Engineer: The target is toluene-4-monooxygenase system protein D, from Actinomycetes: MKNPVGPILRMGDEVEQVIAAIEDDNPDKEIEVVDRGAYVRVQGEDRVVLTEETLRRYLGSEFEIRSLETMMSSFAGRAITTSGAIVWERISARKAAAAGKGVRA

The starting binder is a nanobody, numbered sequentially along its chain: EVQLVESGGRLVRTGGSLRLSCAASGSISGIDIMGWFRQAPGKEREVVALIDLRYGRTWHADFVKGRFTISRDNAKNTVYLQMNSLKPEDTAVYYCAAEDAVTLSKYWGQGTQVTVSS

Co-folded model of the target and the binder:
């Protein structure tokens, strides 16, 4: 994997459901899951998507994607949050231009 | 190849403070997580604190929250562990670790001894 992106999640009760949702939202990608005890690294190549719709299928209809902030200690790549999804993607000039919502360099 | 060199461990009294340093060198461009672990005699190595080198996000184990703080110096590729309100149970060898996001390799320093006397 050359451009790994994705969340680094603190271990907790909901981590397995979040991982499953990430796998469902990225069916064409190998998702690497690396358990380091206190945290889990979850990553894929170039771009990983996680939608609120899929999260709600695993965690309940009241789940809000903002709640991931309490679970996510860090991430690889750049994180872009919209009203219904979070995307982790490689940092590039093309991605920065396309996203428009990225953190200022 | 990544090399990590810890320093700063010594004998301190209960209630005292200590600052540990870890300098990273070598092929460090892929390193995104660094942290501190500790191992007391007869116990398993345990994670103390982690820091994300890109965004500065930190995590601390519950047994050190409010007492220890991980931080970094971007200019020197160095991370620190500020240890306050030290207790005898904090006595351990403290290890620096680094993780490469691309290769998933994990690197360790040789350790620095911290001893807290009553």
């Amino acid at each position: 994997m050359k451009n790994p992106v994705g969340p680094i999640l603190r271990m907790g009760d909901e981590v397995e459901q979040v991982i499953a949702a990430i796998e469902d939202d990225n069916p064409d990608k190998e998702i690497e899951v690396v358990d380091r005890g206190a945290y889990v690294r979850v990553q894929g190549e170039d771009r990983v998507v996680l939608t609120e719709e899929t999260l709600r299928r695993y965690l309940g209809s009241e789940f809000e994607i903002r709640s991931l902030e309490t679970m996510m200690s860090s991430f690889a790549g750049r994180a872009i949050t919209t009203s219904g999804a979070i995307v982790w993607e490689r940092i590039s000039a093309r991605k920065a231009a396309a996203a428009g919502k990225g953190v200022r360099a | 190849e990544v090399q990590l060199v810890e320093s700063g461990g010594r004998l301190v009294r209960t209630g005292g403070s200590l600052r540990l340093s870890c300098a990273a060198s070598g092929s460090i461009s892929g390193i995104d997580i660094m942290g501190w672990f500790r191992q007391a005699p007869g116990k398993e190595r345990e994670v103390v604190a982690l820091i994300d080198l890109r965004y500065g996000r930190t995590w601390h184990a519950d047994f050190v929250k409010g007492r220890f703080t991980i931080s970094r110096d971007n200019a020197k590729n160095t991370v620190y562990l500020q240890m306050n309100s030290l207790k005898p149970e904090d006595t351990a060898v403290y290890y620096c670790a680094a993780e490469d996001a691309v290769t998933l390799s994990k690197y360790w320093g040789q350790g620095t001894q911290v001893t807290v006397s009553s």

Where does it sit?

Analyst: Its CDR1 meets target I8 and R41, CDR2 lies along the target's S74 to G77 stretch, and CDR3 reaches target R36, Y39 and R41. These structures and all the binding changes are computational predictions, not observations.

Engineer: What happens with the first candidate, I33L+D52N+K106Y?

Analyst: It outperforms the starting design in silico, and all three edits are kept. In CDR1, L33 retains the contact with target I8 and also reaches Y39. In CDR2, N52 preserves the hydrogen bond to target S74 and adds one to the F75 backbone. In CDR3, Y106 rests against target R36, whereas lysine had no steady partner. Elsewhere, binder R57 gains a salt bridge to target E69 and a hydrogen bond to the M72 backbone, and binder K65 no longer lies near the like-charged target R10. No single edit can take the credit.

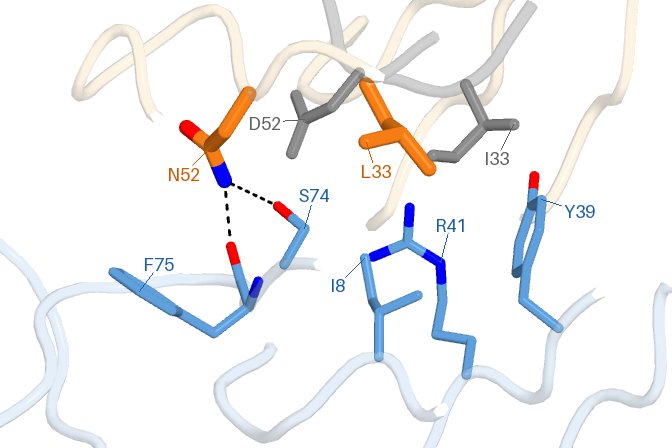
I33L and D52N near target I8, Y39, S74 and F75, with old side chains gray, new ones orange and target residues blue. Only one of the repeated predictions is pictured each time, with dashes for its possible hydrogen bonds; the description keeps to bonds found in a majority of the models.

Engineer: What about W59D, in CDR2?

Analyst: Predicted affinity increases greatly, making this the best design so far. The tryptophan was leaning against target S73. Aspartate keeps that contact, hydrogen-bonds to the serine and forms a salt bridge with target R10. A small acid probably complements this polar, positive patch better than a bulky ring does.

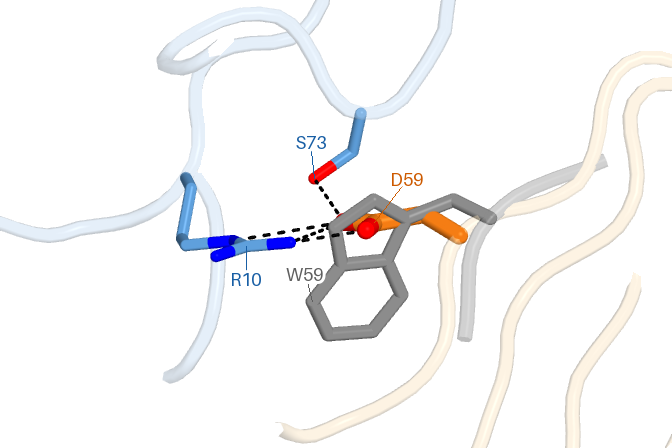
W59D beside target R10 and S73.

Engineer: And L33D, in CDR1?

Analyst: It underperforms badly in silico, so leucine stays. L33 nestles against target I8 and Y39, while the aspartate variant cannot be placed reliably on the target. The likely cost is stripping water from a charge in a hydrophobic spot.

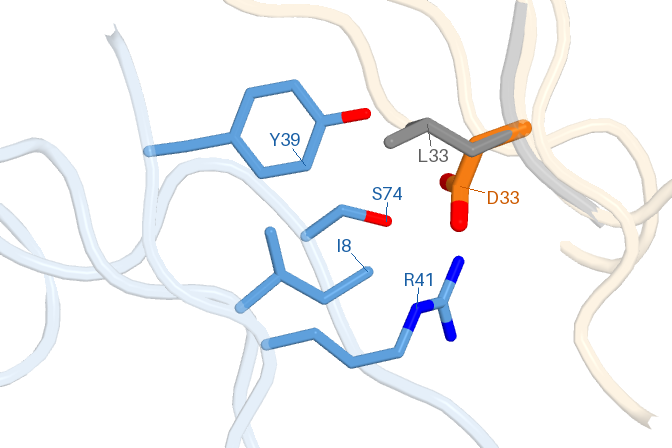
L33D overlaid on the earlier design's pose, near target I8, Y39, R41 and S74.

Engineer: How does D59Y fare?

Analyst: It is predicted to diminish binding sharply, and D59 is retained. No dependable binding arrangement emerges. Tyrosine cannot replace the salt bridge to target R10, and its ring may fit poorly where aspartate hydrogen-bonds to S73.

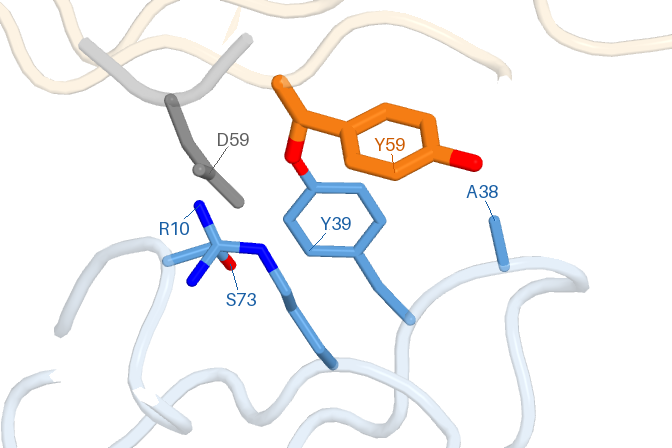
D59Y with target R10, A38, Y39 and S73.

Engineer: What does R57K+D59W+S105E do?

Analyst: Predicted affinity decreases steeply, and none of the edits is kept. Binder R57 had bonded to the backbone of target E69, M72 and S73, paired with E69's charge and touched F75, while S105 in CDR3 had no steady partner. The new contacts are too uncertain to read. D59W undoes an earlier gain, and lysine lacks arginine's broad hydrogen-bonding group, but their effects cannot be separated.

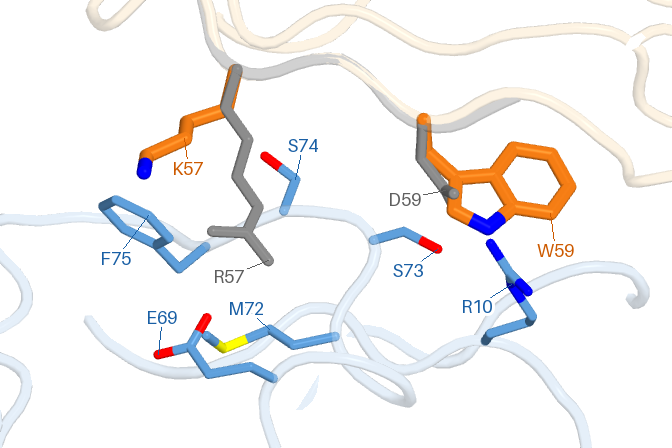
R57K and D59W overlaid on the earlier design's pose, near target R10, E69 and M72 to F75.

Engineer: What about R54D, in CDR2?

Analyst: Predicted affinity is essentially unchanged, so R54 stays. Arginine touches target I91, and aspartate finds no lasting contact. Since reversing the charge and losing that contact matter so little, this side chain probably contributes little.

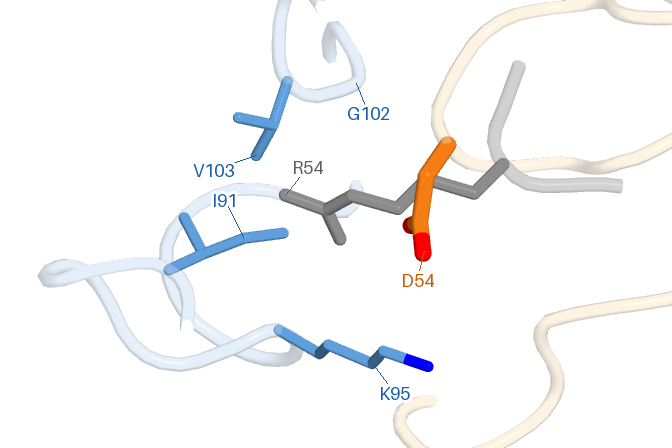
R54D near target I91, K95, G102 and V103.

Engineer: And R54M?

Analyst: It performs on a par with the best design so far in silico and is not adopted. Methionine lies against target I91 as arginine did, and making that contact more hydrophobic brings no apparent benefit.

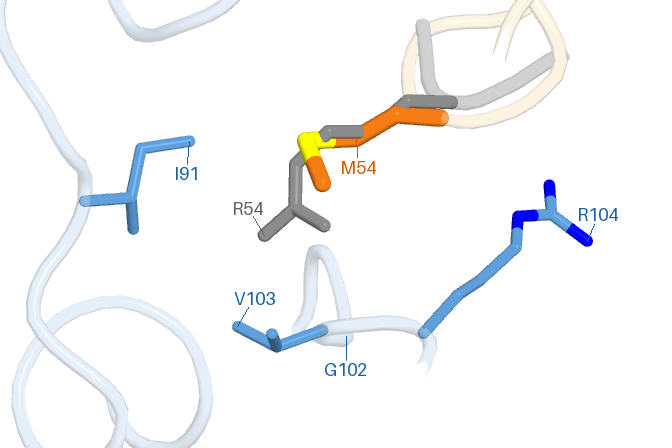
R54M near target I91, G102, V103 and R104.

Engineer: How does L33Y compare?

Analyst: It underperforms by a wide margin in silico, leaving L33 in place. Leucine's fit against target I8 and Y39 gives way to a complex with no trustworthy geometry. Tyrosine may be too bulky, or its hydroxyl too polar, for a space that accepts leucine and isoleucine.

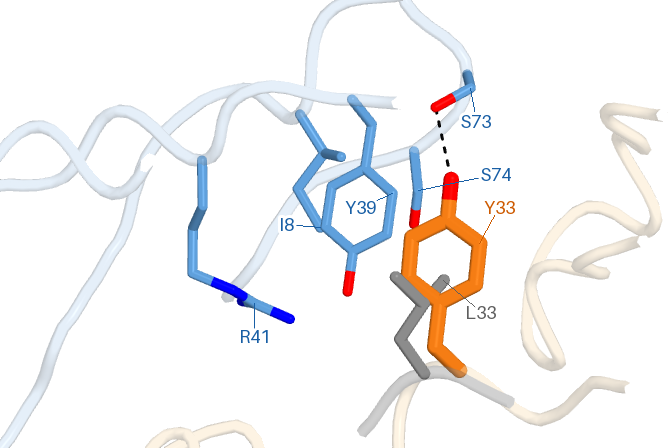
L33Y among target I8, Y39, R41, S73 and S74.

Engineer: What happens with E99D, in CDR3?

Analyst: It is predicted to boost binding and joins the best design so far. Aspartate keeps glutamate's salt bridges to target R36 and R41 and its hydrogen bond to Y39. Its close packing shifts from those arginines to Y39, and binder L104 loses a contact with target E32. The shorter side chain may hold the same charge network with less flexibility to give up.

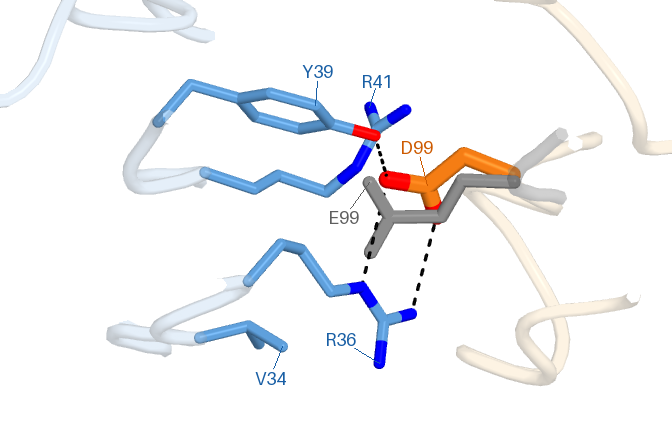
E99D with target V34, R36, Y39 and R41.

Engineer: And R54F+D99W+V102W?

Analyst: This candidate underperforms severely in silico and is dropped. Binder R54 had touched target I91, binder V102 had touched P4, and D99 had paired with R36 and R41. The variant has no reliable placement. Putting a large neutral ring in place of the acid is a plausible cause, though no edit is isolated.

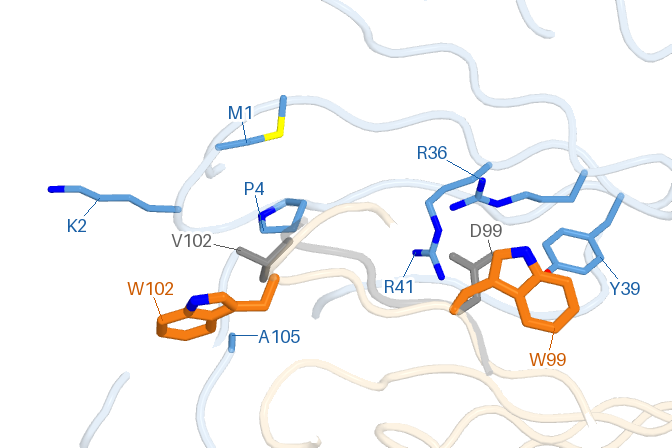
D99W and V102W overlaid on the earlier design's pose, near target P4, R36, Y39 and R41.

Engineer: What about L33N+N52Q+D99E?

Analyst: Predicted affinity decreases greatly, so the edits are discarded. How this variant would sit is unresolved. N33 brings a polar group to target I8 and Y39, Q52 lengthens the side chain that bonded to S74 and the F75 backbone, and E99 reverses the previous gain. Any of them could contribute.

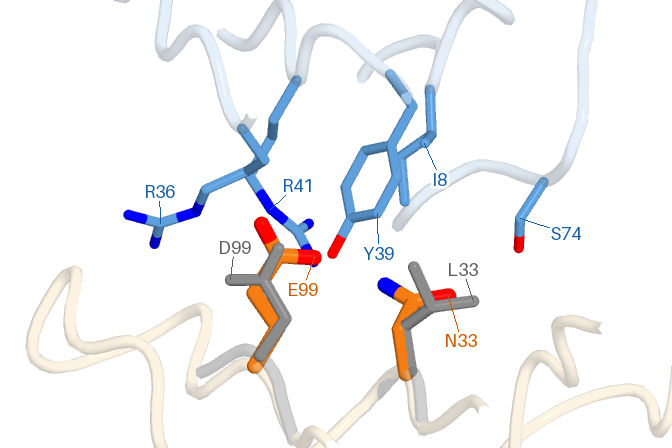
D99E and L33N overlaid on the earlier design's pose, near target I8, R36, Y39 and R41.

Engineer: How does Y106D do, in CDR3?

Analyst: Predicted affinity holds about level, and Y106 stays. Aspartate rests against target R36 as tyrosine did, but forms no salt bridge. An opposite charge nearby is evidently not enough to bring a gain.

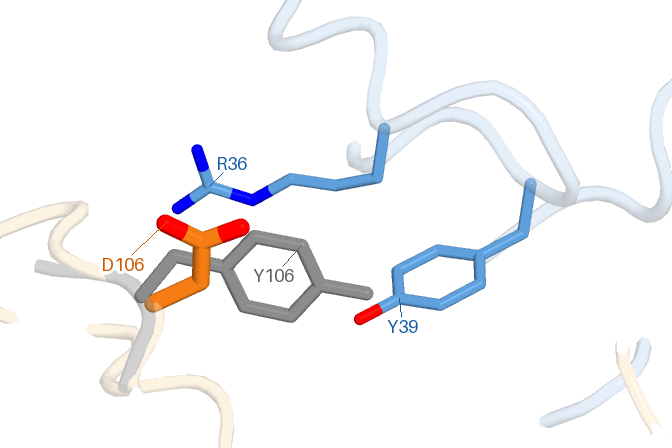
Y106D beside target R36 and Y39.

Engineer: And D99Q?

Analyst: It is predicted to diminish binding drastically, so D99 remains. The variant yields no credible bound structure. Glutamine could in principle hydrogen-bond to target Y39, but it cannot form salt bridges with R36 and R41. Since similarly sized glutamate is tolerated, the missing charge is the likely problem.

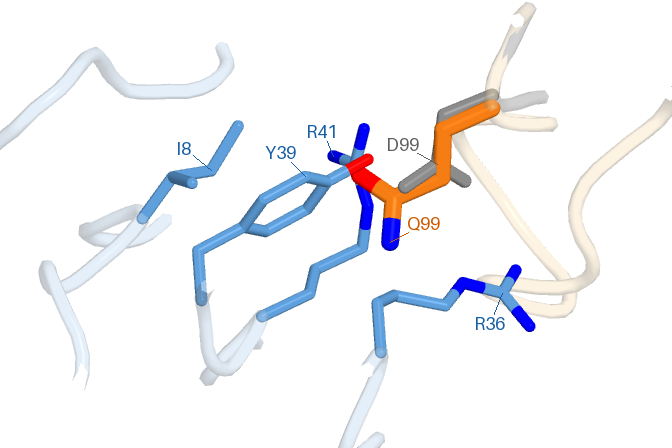
D99Q overlaid on the earlier design's pose, near target I8, R36, Y39 and R41.

Engineer: What does R54Y do?

Analyst: It roughly matches the best design so far in silico and is not carried forward. Tyrosine keeps the contact with target I91, reaches A96, A99 and K101, and makes a backbone hydrogen bond to K95. Binder I28 gains a backbone hydrogen bond to target K101, while binder Y55 trades its bond to the G77 backbone for contacts with target R78 and I91. That trade might offset the gains, but the contacts alone do not explain the tie.

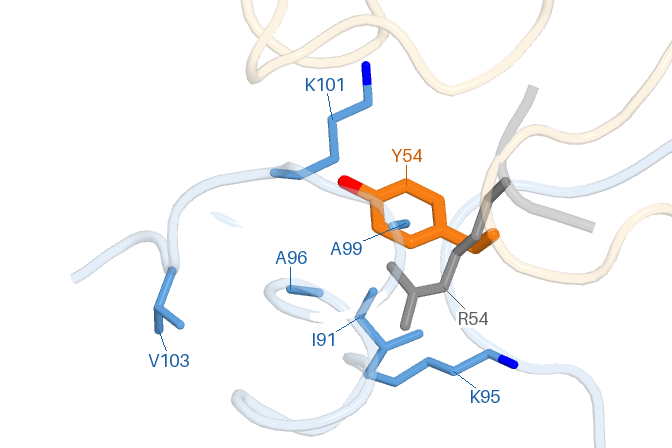
R54Y among target I91, K95, A96, A99 and K101.

Engineer: How about D59I?

Analyst: Predicted affinity decreases sharply, and aspartate stays. Isoleucine still touches target S73, but loses the hydrogen bond to it and the salt bridge to R10. Packing also disappears between binder L33 and target I8, and between binder D99 and target Y39. This suggests that position 59 needs its polar bonds, which may also steady the wider interface.

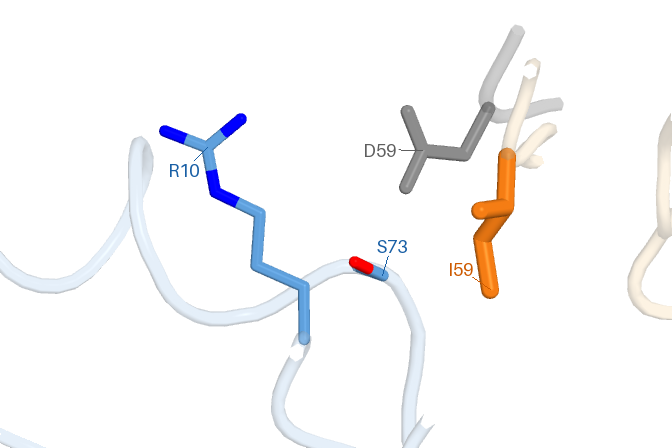
D59I beside target R10 and S73.

Engineer: And N52M+R54G+V102D?

Analyst: It underperforms in silico and is set aside. M52 lies along target S74, F75 and A76 without asparagine's hydrogen bonds. G54 gives up target I91 and only grazes K101 and G102, while binder D102 exchanges the P4 contact for a salt bridge with target R104. Binder Y55 and R57 gain contacts with target I91 and S74 respectively, and D99 loses its packing against Y39. Position 54 has tolerated other edits, so suspicion leans toward 52 or 102, though glycine could also loosen the loop.

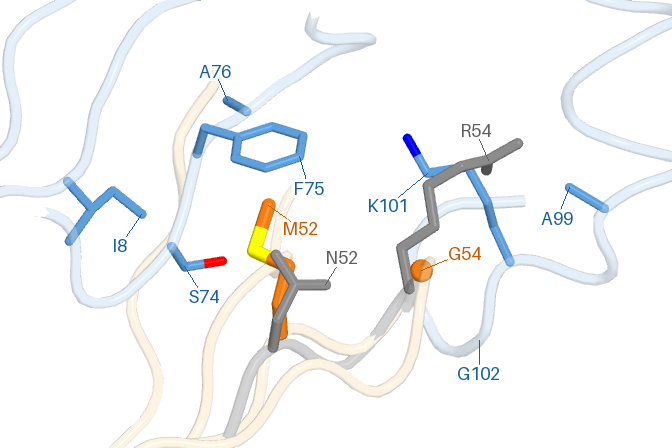
N52M and R54G near target S74, F75, A76, K101 and G102.

Engineer: What happens with D32K, in CDR1?

Analyst: It is predicted to diminish binding, so D32 is kept. Aspartate forms a salt bridge with target R41, whereas lysine finds no stable partner and may be repelled. Binder A101 picks up a contact with R41, apparently too little to compensate.

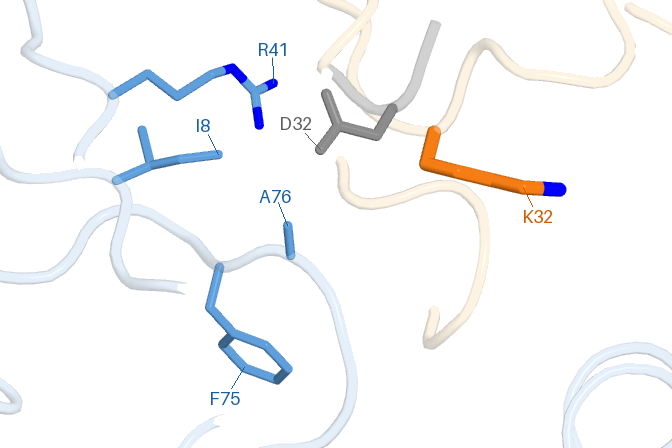
D32K near target I8, R41, F75 and A76.

Engineer: Which design is best overall?

Analyst: The one carrying I33L+D52N+W59D+E99D+K106Y, which far outperforms the start in silico and has a confidently predicted interface: EVQLVESGGRLVRTGGSLRLSCAASGSISGIDLMGWFRQAPGKEREVVALINLRYGRTDHADFVKGRFTISRDNAKNTVYLQMNSLKPEDTAVYYCAADDAVTLSYYWGQGTQVTVSS

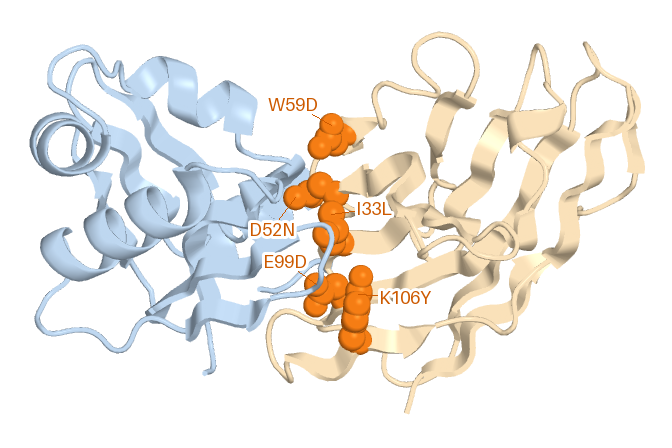
The final complex, with the target pale blue, the binder pale orange and side chains that differ from the start as orange spheres.

Engineer: So what does this target want from a binder?

Analyst: The predictions favor acids placed to pair with its arginines: binder D59 with target R10, D99 with R36 and R41, and D32 with R41. At 99, aspartate is preferred to glutamate. They also favor a medium-sized aliphatic side chain at binder position 33, against target I8 and Y39. Hydrogen bonds from binder N52 and R57 to the target's backbone between E69 and F75 look useful, although that evidence comes only from combined edits.

Binder positions 54 and 106 accept the single edits tried without predicted gain. The changes to avoid are neutral replacements for the acids at 59 and 99, a positive charge at 32, and a charged or bulky aromatic side chain at 33.